Side-chain replacements in a minibinder against an Anaeromyxobacter universal stress protein

An arginine on one helix of the target, a universal stress protein from Anaeromyxobacter, stood out at this site, ringed by acidic side chains of the 68-residue starting minibinder. All structures and binding outcomes here came from computational prediction, and nothing was measured at the bench.

Target sequence: MPEWSKVCCALDLSDSSGVIVGKAASLVRRLQGALTLLHVYEAHAPSPDLLLERYEHAAPEIEQKLAAHQREAERVIGGPVRTVILTEGPPAAAIVRFAREGSFDLVVTGTHADKGLARVLLGSVAQRVVREAPCPVMVVRQAGALQG

Starting binder: SRKERILEAILEDALEDPDEDITVALYWFDDDGDDLGRVTIEFSKDKVRALDDDGDDVYEEFRLPYFN

Co-folded model of the target and the binder:
Amino acid sequence: MPEWSKVCCALDLSDSSGVIVGKAASLVRRLQGALTLLHVYEAHAPSPDLLLERYEHAAPEIEQKLAAHQREAERVIGGPVRTVILTEGPPAAAIVRFAREGSFDLVVTGTHADKGLARVLLGSVAQRVVREAPCPVMVVRQAGALQG
Amino acid sequence: SRKERILEAILEDALEDPDEDITVALYWFDDDGDDLGRVTIEFSKDKVRALDDDGDDVYEEFRLPYFN
């Protein structure tokens, strides 16, 4: 398997995450590469201790959603998929740092952009990831069914 | 090169499973600061296009620079 095909798929675990995971997994299968699903937990907390406490309360649901995406990605690829949860933000900086430290070849992410503004389409997280990532960034966006 | 293989894989994947509800954009800058710009992958029933920021098809017009 080519080592140059390390792909990090950053997920906010919203309703659109399945589409993003699907495109990332299909791509990784074609590249014969390796896929990591990354989630950055973000909550308003005045201190690191309170943030950790809020994460621990939310963790079972986060882990369940991420595991479901992991299982589907593994089905598509026919091989293991890693999952990582980070609790230090902001999300864009965490994604960029993770991609750099892991020497990823591609970051796949979705967008937070309002669908009704098709030409103004990257939310602030995606814009920063695109600007700062150490590798190419693939942004997957699901057009709404209302446009279809 | 690795970047070219990634682009080819994205295009091949889109051709095998086109979905008009999905847009993929690939953002790619070279190492010495020359801006290759954004390439947006657009799907249709008949073809997949790679478009720059002006909406021009860069896959068919600029394929050699991307795949060298």

That arginine was target R30, which formed salt bridges with E12, D13 and E16 of the binder's first helix. Along the same helix, binder A9 and I10 lay against target L31 and L27, and binder R2 paired with target D105. The binder's first strand ran alongside target V137 to R141, joined to it by backbone hydrogen bonds. Every replacement below was in the binder, and each variant was compared with its parent, the best design up to that point.

1. A25->Y + L26->F, in the first strand, ranked far better than the starting design. A25 had offered only a backbone hydrogen bond to target V139. The tyrosine kept it, packed against target L121, V139 and R141, and hydrogen-bonded to R141. F26 traded the leucine's contact with target M138 for L106 and P136, while binder F29 gained contact with target R131. The rings probably helped by covering nonpolar surface beside the paired strands, though their shares could not be separated. This variant became the parent.

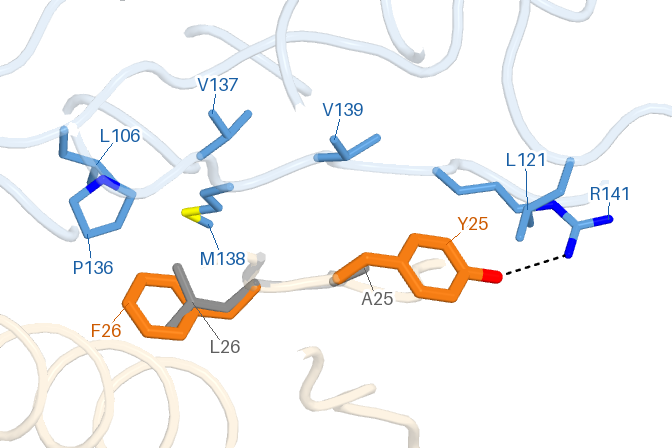
A25->Y + L26->F with target L106, L121, P136, V139 and R141, showing old side chains in gray, new ones in orange and target residues in blue. These views use one predicted model apiece and draw its polar contacts as dashes; the text counts only contacts that most of the models share.

2. R2->T + A9->M, both in the first helix, scored below the parent. R2 had formed salt bridges with target E3 and D105, whereas the short, neutral threonine only packed on D105. M9 touched the same target residues as alanine, R30 and L31, but binder E12 lost its packing on R30. Either the missing charge or crowding by methionine could have been responsible.

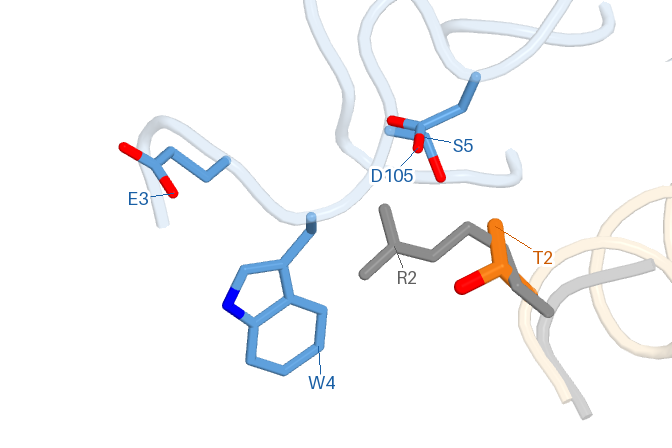
R2->T beside target E3, W4 and D105.

3. With R2->K + E20->V, predicted affinity was lower. Lysine preserved the salt bridges to target E3 and D105, and V20, in the loop before the first strand, reached target K23 where glutamate had made no steady contact. However, the binder shifted, and its D21, T23 and Y25 lost their backbone hydrogen bonds to the target. New polar contacts elsewhere apparently did not make up for the disturbed strand pairing.

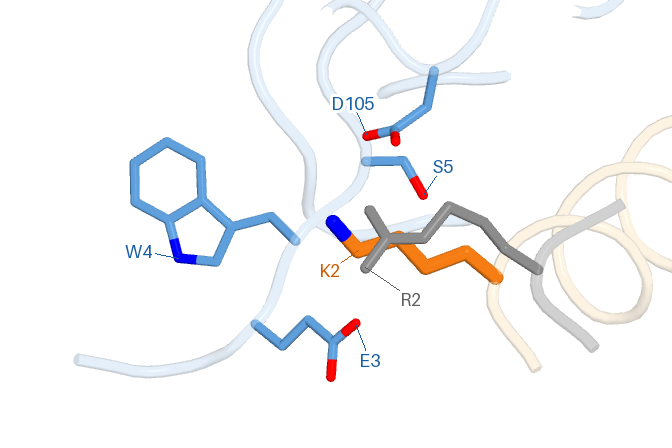
R2->K near target E3, W4 and D105.

4. D13->N + F26->G was predicted to impair binding severely. In the helix, asparagine replaced the salt bridge to target R30 with a neutral hydrogen bond and gave up the bond to target S26. In the strand, glycine only grazed target P136, where the ring had covered both it and L106. The binder moved, breaking the backbone bonds of its D21 and T23 to target A143 and R141. Glycine favors strands poorly, so it may have cost rigidity as well as packing.

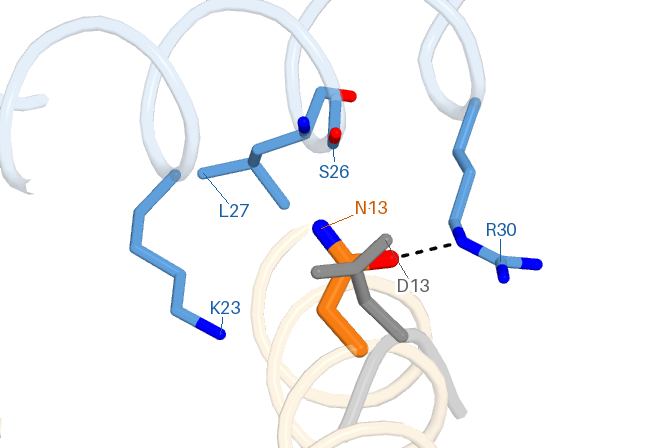
D13->N facing target K23, S26, L27 and R30.

5. Y27->R + F29->V, further along the strand, ranked far worse. Y27 had packed on target V130 and V139 and made a backbone bond to V137; arginine kept none of this and merely brushed target R131. V29 lost the phenylalanine's contact with R131, and the binder shifted. A positive charge seemed a poor match for a patch of valines beside another arginine.

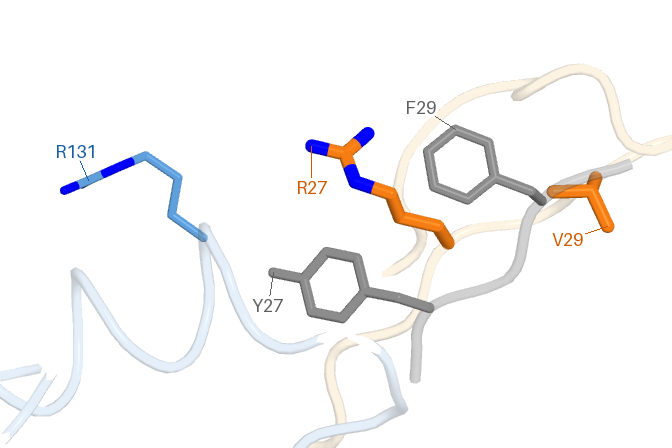
Y27->R + F29->V near target R131, with the old binder laid onto the new pose.

6. D13->L + Y27->M scored far below the parent. Leucine packed on target K23 but could not reproduce the aspartate's bonds to target S26 and R30. Methionine hardly reached target V130, and the backbone bond to V137 disappeared. Binder A9 and E12 also lost their packing on target R30. With both helix and strand affected, neither replacement could be singled out.

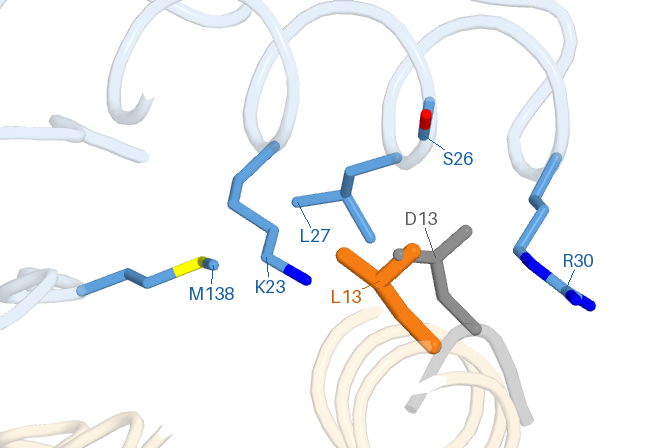
D13->L among target K23, S26, L27 and R30.

7. Predicted affinity fell with I22->V + F29->H, at opposite ends of the strand's contact with the target. The shorter V22 rested on target K23 in place of V19. H29 made only glancing contact around target R131, on which phenylalanine had packed. Both replacements reduced nonpolar bulk, a plausible reason for the decline.

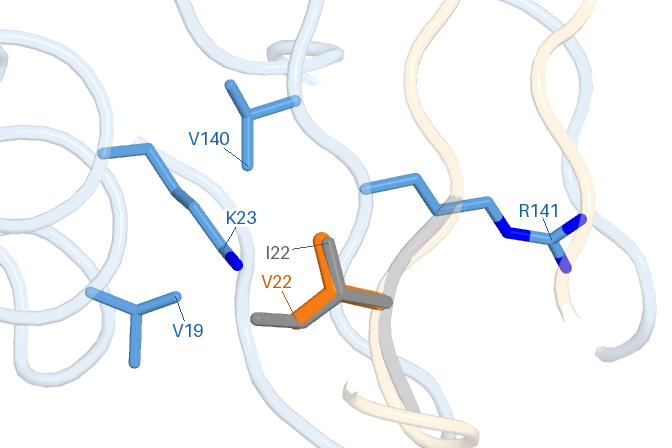
I22->V near target V19, K23 and V140.

8. A9->V + D13->N, a turn apart in the helix, ranked worse. Valine added target L27 to the alanine's contacts with R30 and L31, while N13 again exchanged the R30 salt bridge for a hydrogen bond. Binder E12 stopped packing on target R30, and binder F26 on target L106. The lost charge may have mattered, as may a branched side chain ill suited to a closely packed helix.

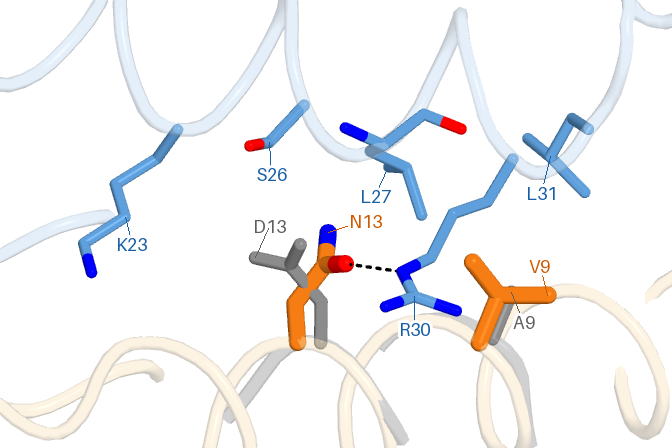
A9->V + D13->N against target S26, L27, R30 and L31.

9. E16->Y + D17->N, where the helix runs into the loop, was predicted to improve binding. Tyrosine gave up the glutamate's salt bridge and only skimmed target R30. N17 hydrogen-bonded to target S26, whereas aspartate had just grazed target K23. The new bond may have outweighed the lost bridge, or removing two acids may have eased repulsion within a very acidic stretch of the binder. Both replacements joined those at 25 and 26 in the new parent.

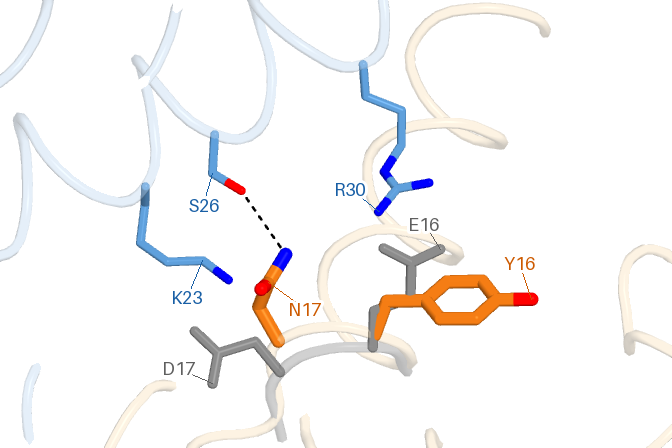
E16->Y + D17->N beside target K23, S26 and R30.

10. R2->K + L7->I, in the helix, scored far below this new parent. Lysine retained the salt bridge to target D105 and lost only the packing on target E3. Neither leucine nor isoleucine at 7 made steady contact with the target. The contacts did not explain so large a drop.

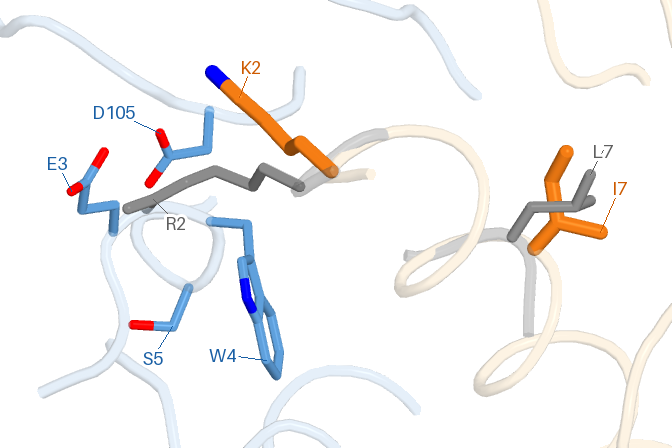
R2->K alongside target E3, W4 and D105.

11. For the helix replacements A9->E + A14->G, predicted affinity was much lower. E9 kept contact with target L31 but lost R30, forming no salt bridge despite its charge. G14 lost the alanine's faint contact with target K23. The bond from binder N17 to target S26 also went, along with packing of binder Y25 on target R141 and binder Y27 on target V139. An acid against leucine and a helix-loosening glycine were both plausible causes.

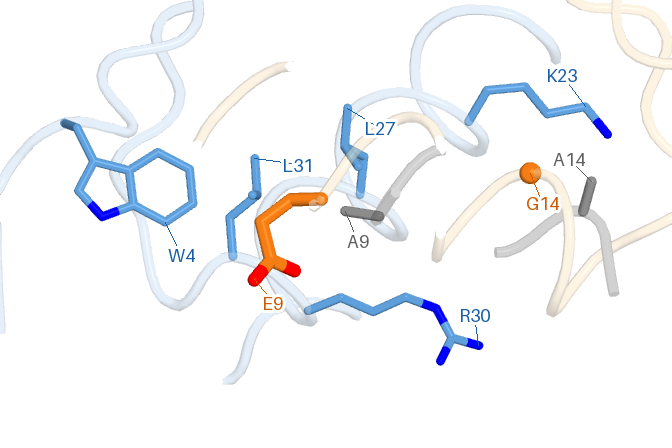
A9->E + A14->G with target K23, L27, R30 and L31.

12. R2->K + D21->V ranked far worse. Lysine kept the D105 salt bridge and added a hydrogen bond to the backbone of target W4. In the loop, valine packed on target A143 but lost the aspartate's backbone bond to it. Binder N17 let go of target S26, and binder I22 of target Q142, suggesting that the loop no longer sat as before.

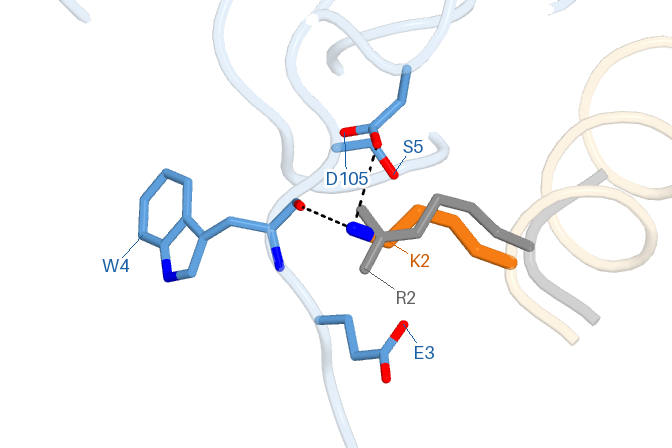
R2->K next to target E3, W4 and D105.

13. The loop replacements E20->V + D32->G were predicted to weaken binding greatly. Neither original residue had steadily touched the target, nor did G32, but V20 packed on target K23 and V140. The binder shifted, with its D21 switching backbone partners from target A143 to R141 and its N17 losing target S26. Both variants carrying V20 moved, so this valine may have drawn the loop out of register.

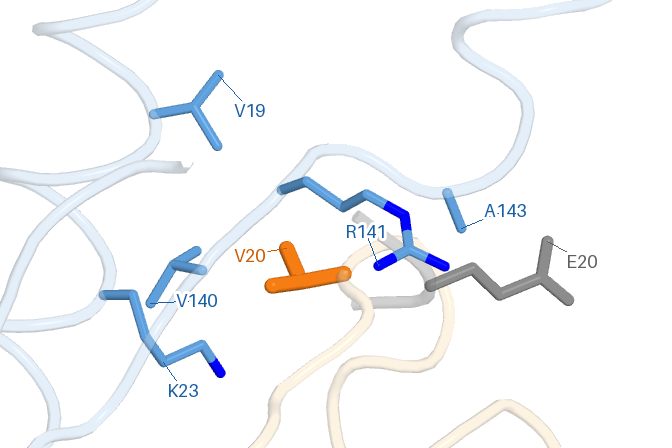
E20->V near target V19, K23, V140 and R141, with the old binder laid onto the new pose.

14. T23->S + L36->E, in the first and second strands, scored below the parent. Serine kept the backbone bond to target R141 but lost the threonine's packing and additional hydrogen bond there. E36 abandoned the leucine's contact with target V130, and binder Y27 lost target L122. Threonine's methyl group and leucine's hydrophobic side chain probably suited these surfaces better.

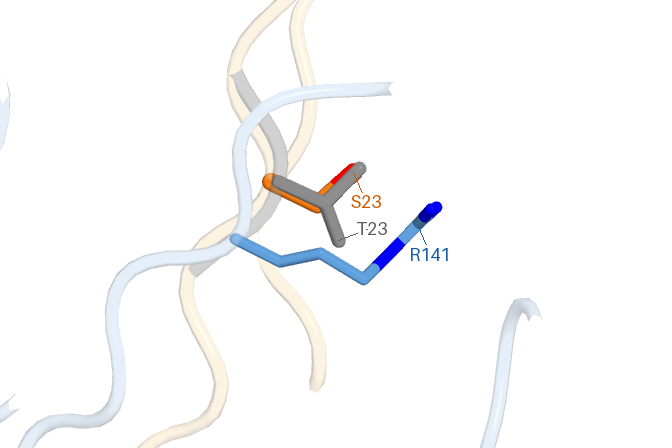
T23->S beside target R141.

15. D13->L + Y27->M, now made in the current parent, ranked far worse here too. D13 had formed a salt bridge with target K23 and a hydrogen bond with S26, while Y27 had covered target L122, V130 and V139. The variant could not be placed reliably on the target, so its contacts could not be interpreted.

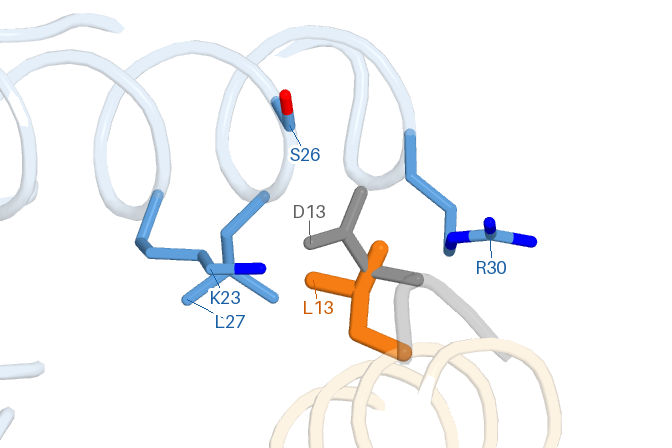
D13->L with target K23, S26, L27 and R30.

16. Predicted affinity dropped sharply with E12->D + R38->K, although both preserved charge. In the helix, D12 still packed on target R30, but a backbone hydrogen bond replaced the salt bridge, perhaps because aspartate was too short. In the second strand, K38 lost the arginine's marginal contact with target L121. The bond from binder N17 to target S26 disappeared as well.

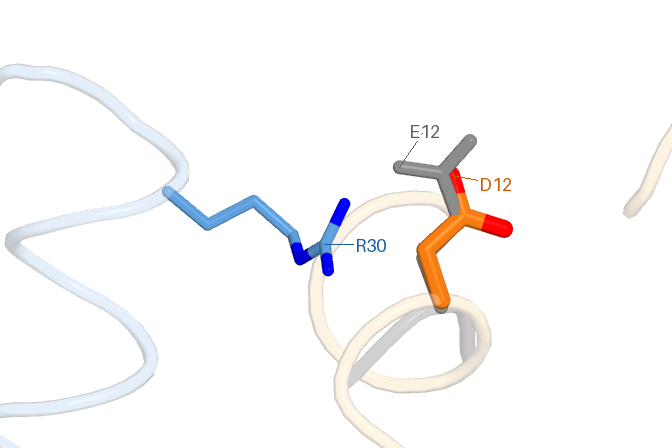
E12->D against target R30.

17. Y16->E + K47->I scored far below the parent. Restoring glutamate at the helix end restored its salt bridge with target R30, yet binder N17 lost target S26 and binder I22 lost target Q142. Position 47, in the third strand, made no steady target contact in either form, though it could have affected the fold. The recovered bridge was evidently not enough to offset the other changes.

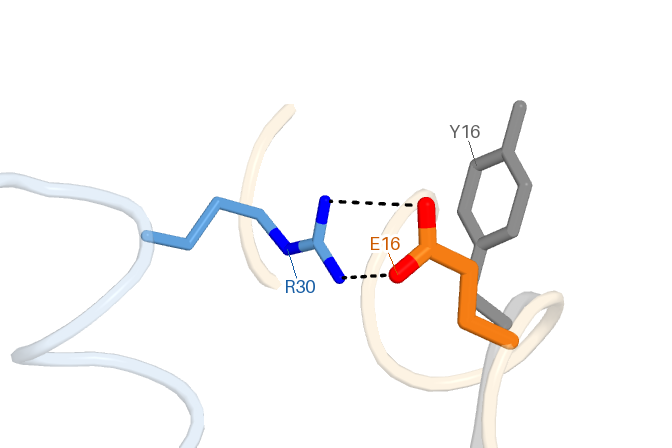
Y16->E beside target R30.

18. R2->N + Y16->Q, at the two ends of the helix, ranked about level with the parent and was not carried forward. Asparagine held target D105 by a hydrogen bond in place of the salt bridge, and glutamine grazed target R30 much as tyrosine had. Unless opposing effects cancelled, neither the charge at 2 nor the ring at 16 was essential.

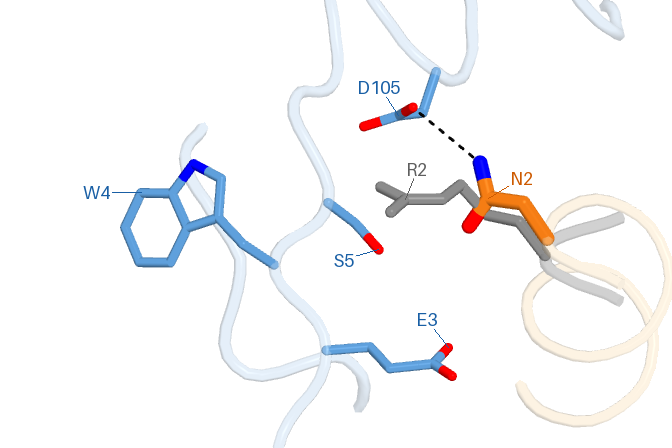
R2->N near target E3, W4 and D105.

19. A9->S + Y27->L was predicted to impair binding heavily. In the parent, A9 had lain against target R30 and L31, and Y27 against target L122, V130 and V139. The variant had no dependable placement, leaving the cause uncertain. Serine brought polarity to a nonpolar helix contact, and leucine lacked the broad ring that had spanned the patch beside the strand.

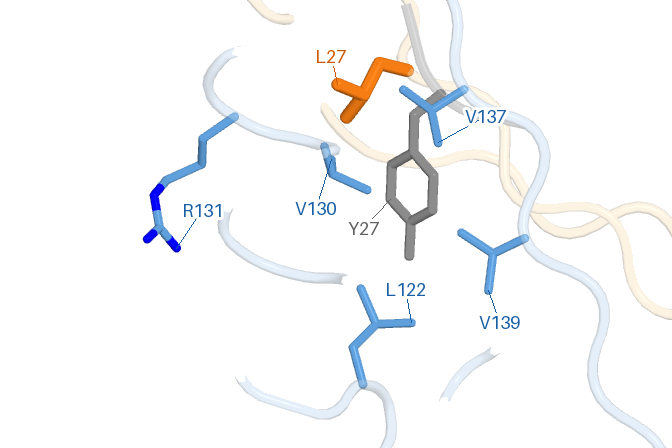
Y27->L with target L122, V130, V137 and V139, the variant laid onto the earlier design's pose.

The best design overall was variant 9, carrying E16->Y + D17->N + A25->Y + L26->F. It ranked far better than the starting binder, and its interface was predicted with confidence.

Final binder: SRKERILEAILEDALYNPDEDITVYFYWFDDDGDDLGRVTIEFSKDKVRALDDDGDDVYEEFRLPYFN

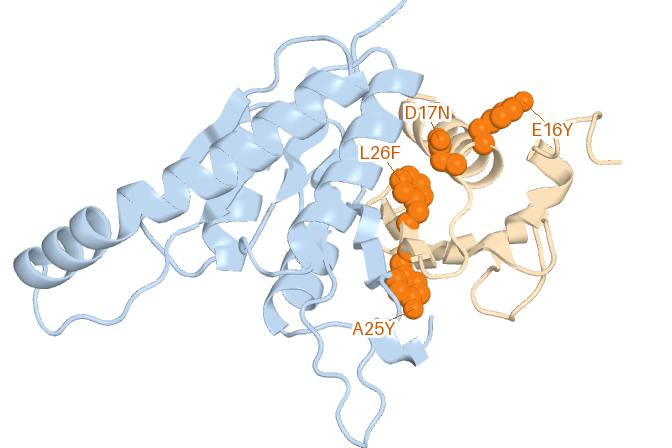
The whole final complex, with the target in pale blue, the binder in pale orange and side chains that differ from the start as orange spheres.

Taken together, the predictions favored a binder whose residues 21 to 27 stayed in register with the target's strand, making backbone bonds to A143, R141, V139 and V137. On that strand they favored aromatic side chains: Y25 over target V139 and R141, F26 on target P136, Y27 across target L122, V130 and V139, and F29 against target R131. Binder I22, T23 and L36 supplied the surrounding packing.

On the helix, the predictions favored a small alanine at 9, hydrophobic I6 and I10 against target L106, L27 and M138, a glutamate at 12 reaching target R30, and an aspartate at 13 for target K23 and S26. Neutral residues were preferred at 16 and 17, with N17 bonding to target S26, while position 2 appeared to accept either arginine or asparagine opposite target D105.

The predictions argued against removing the strand's rings, introducing glycine, neutralizing D13, putting acids on nonpolar contacts, or placing valine at 20 or 21, where added packing came with lost backbone bonds. Because every variant carried paired replacements, these preferences remained inferences about individual positions.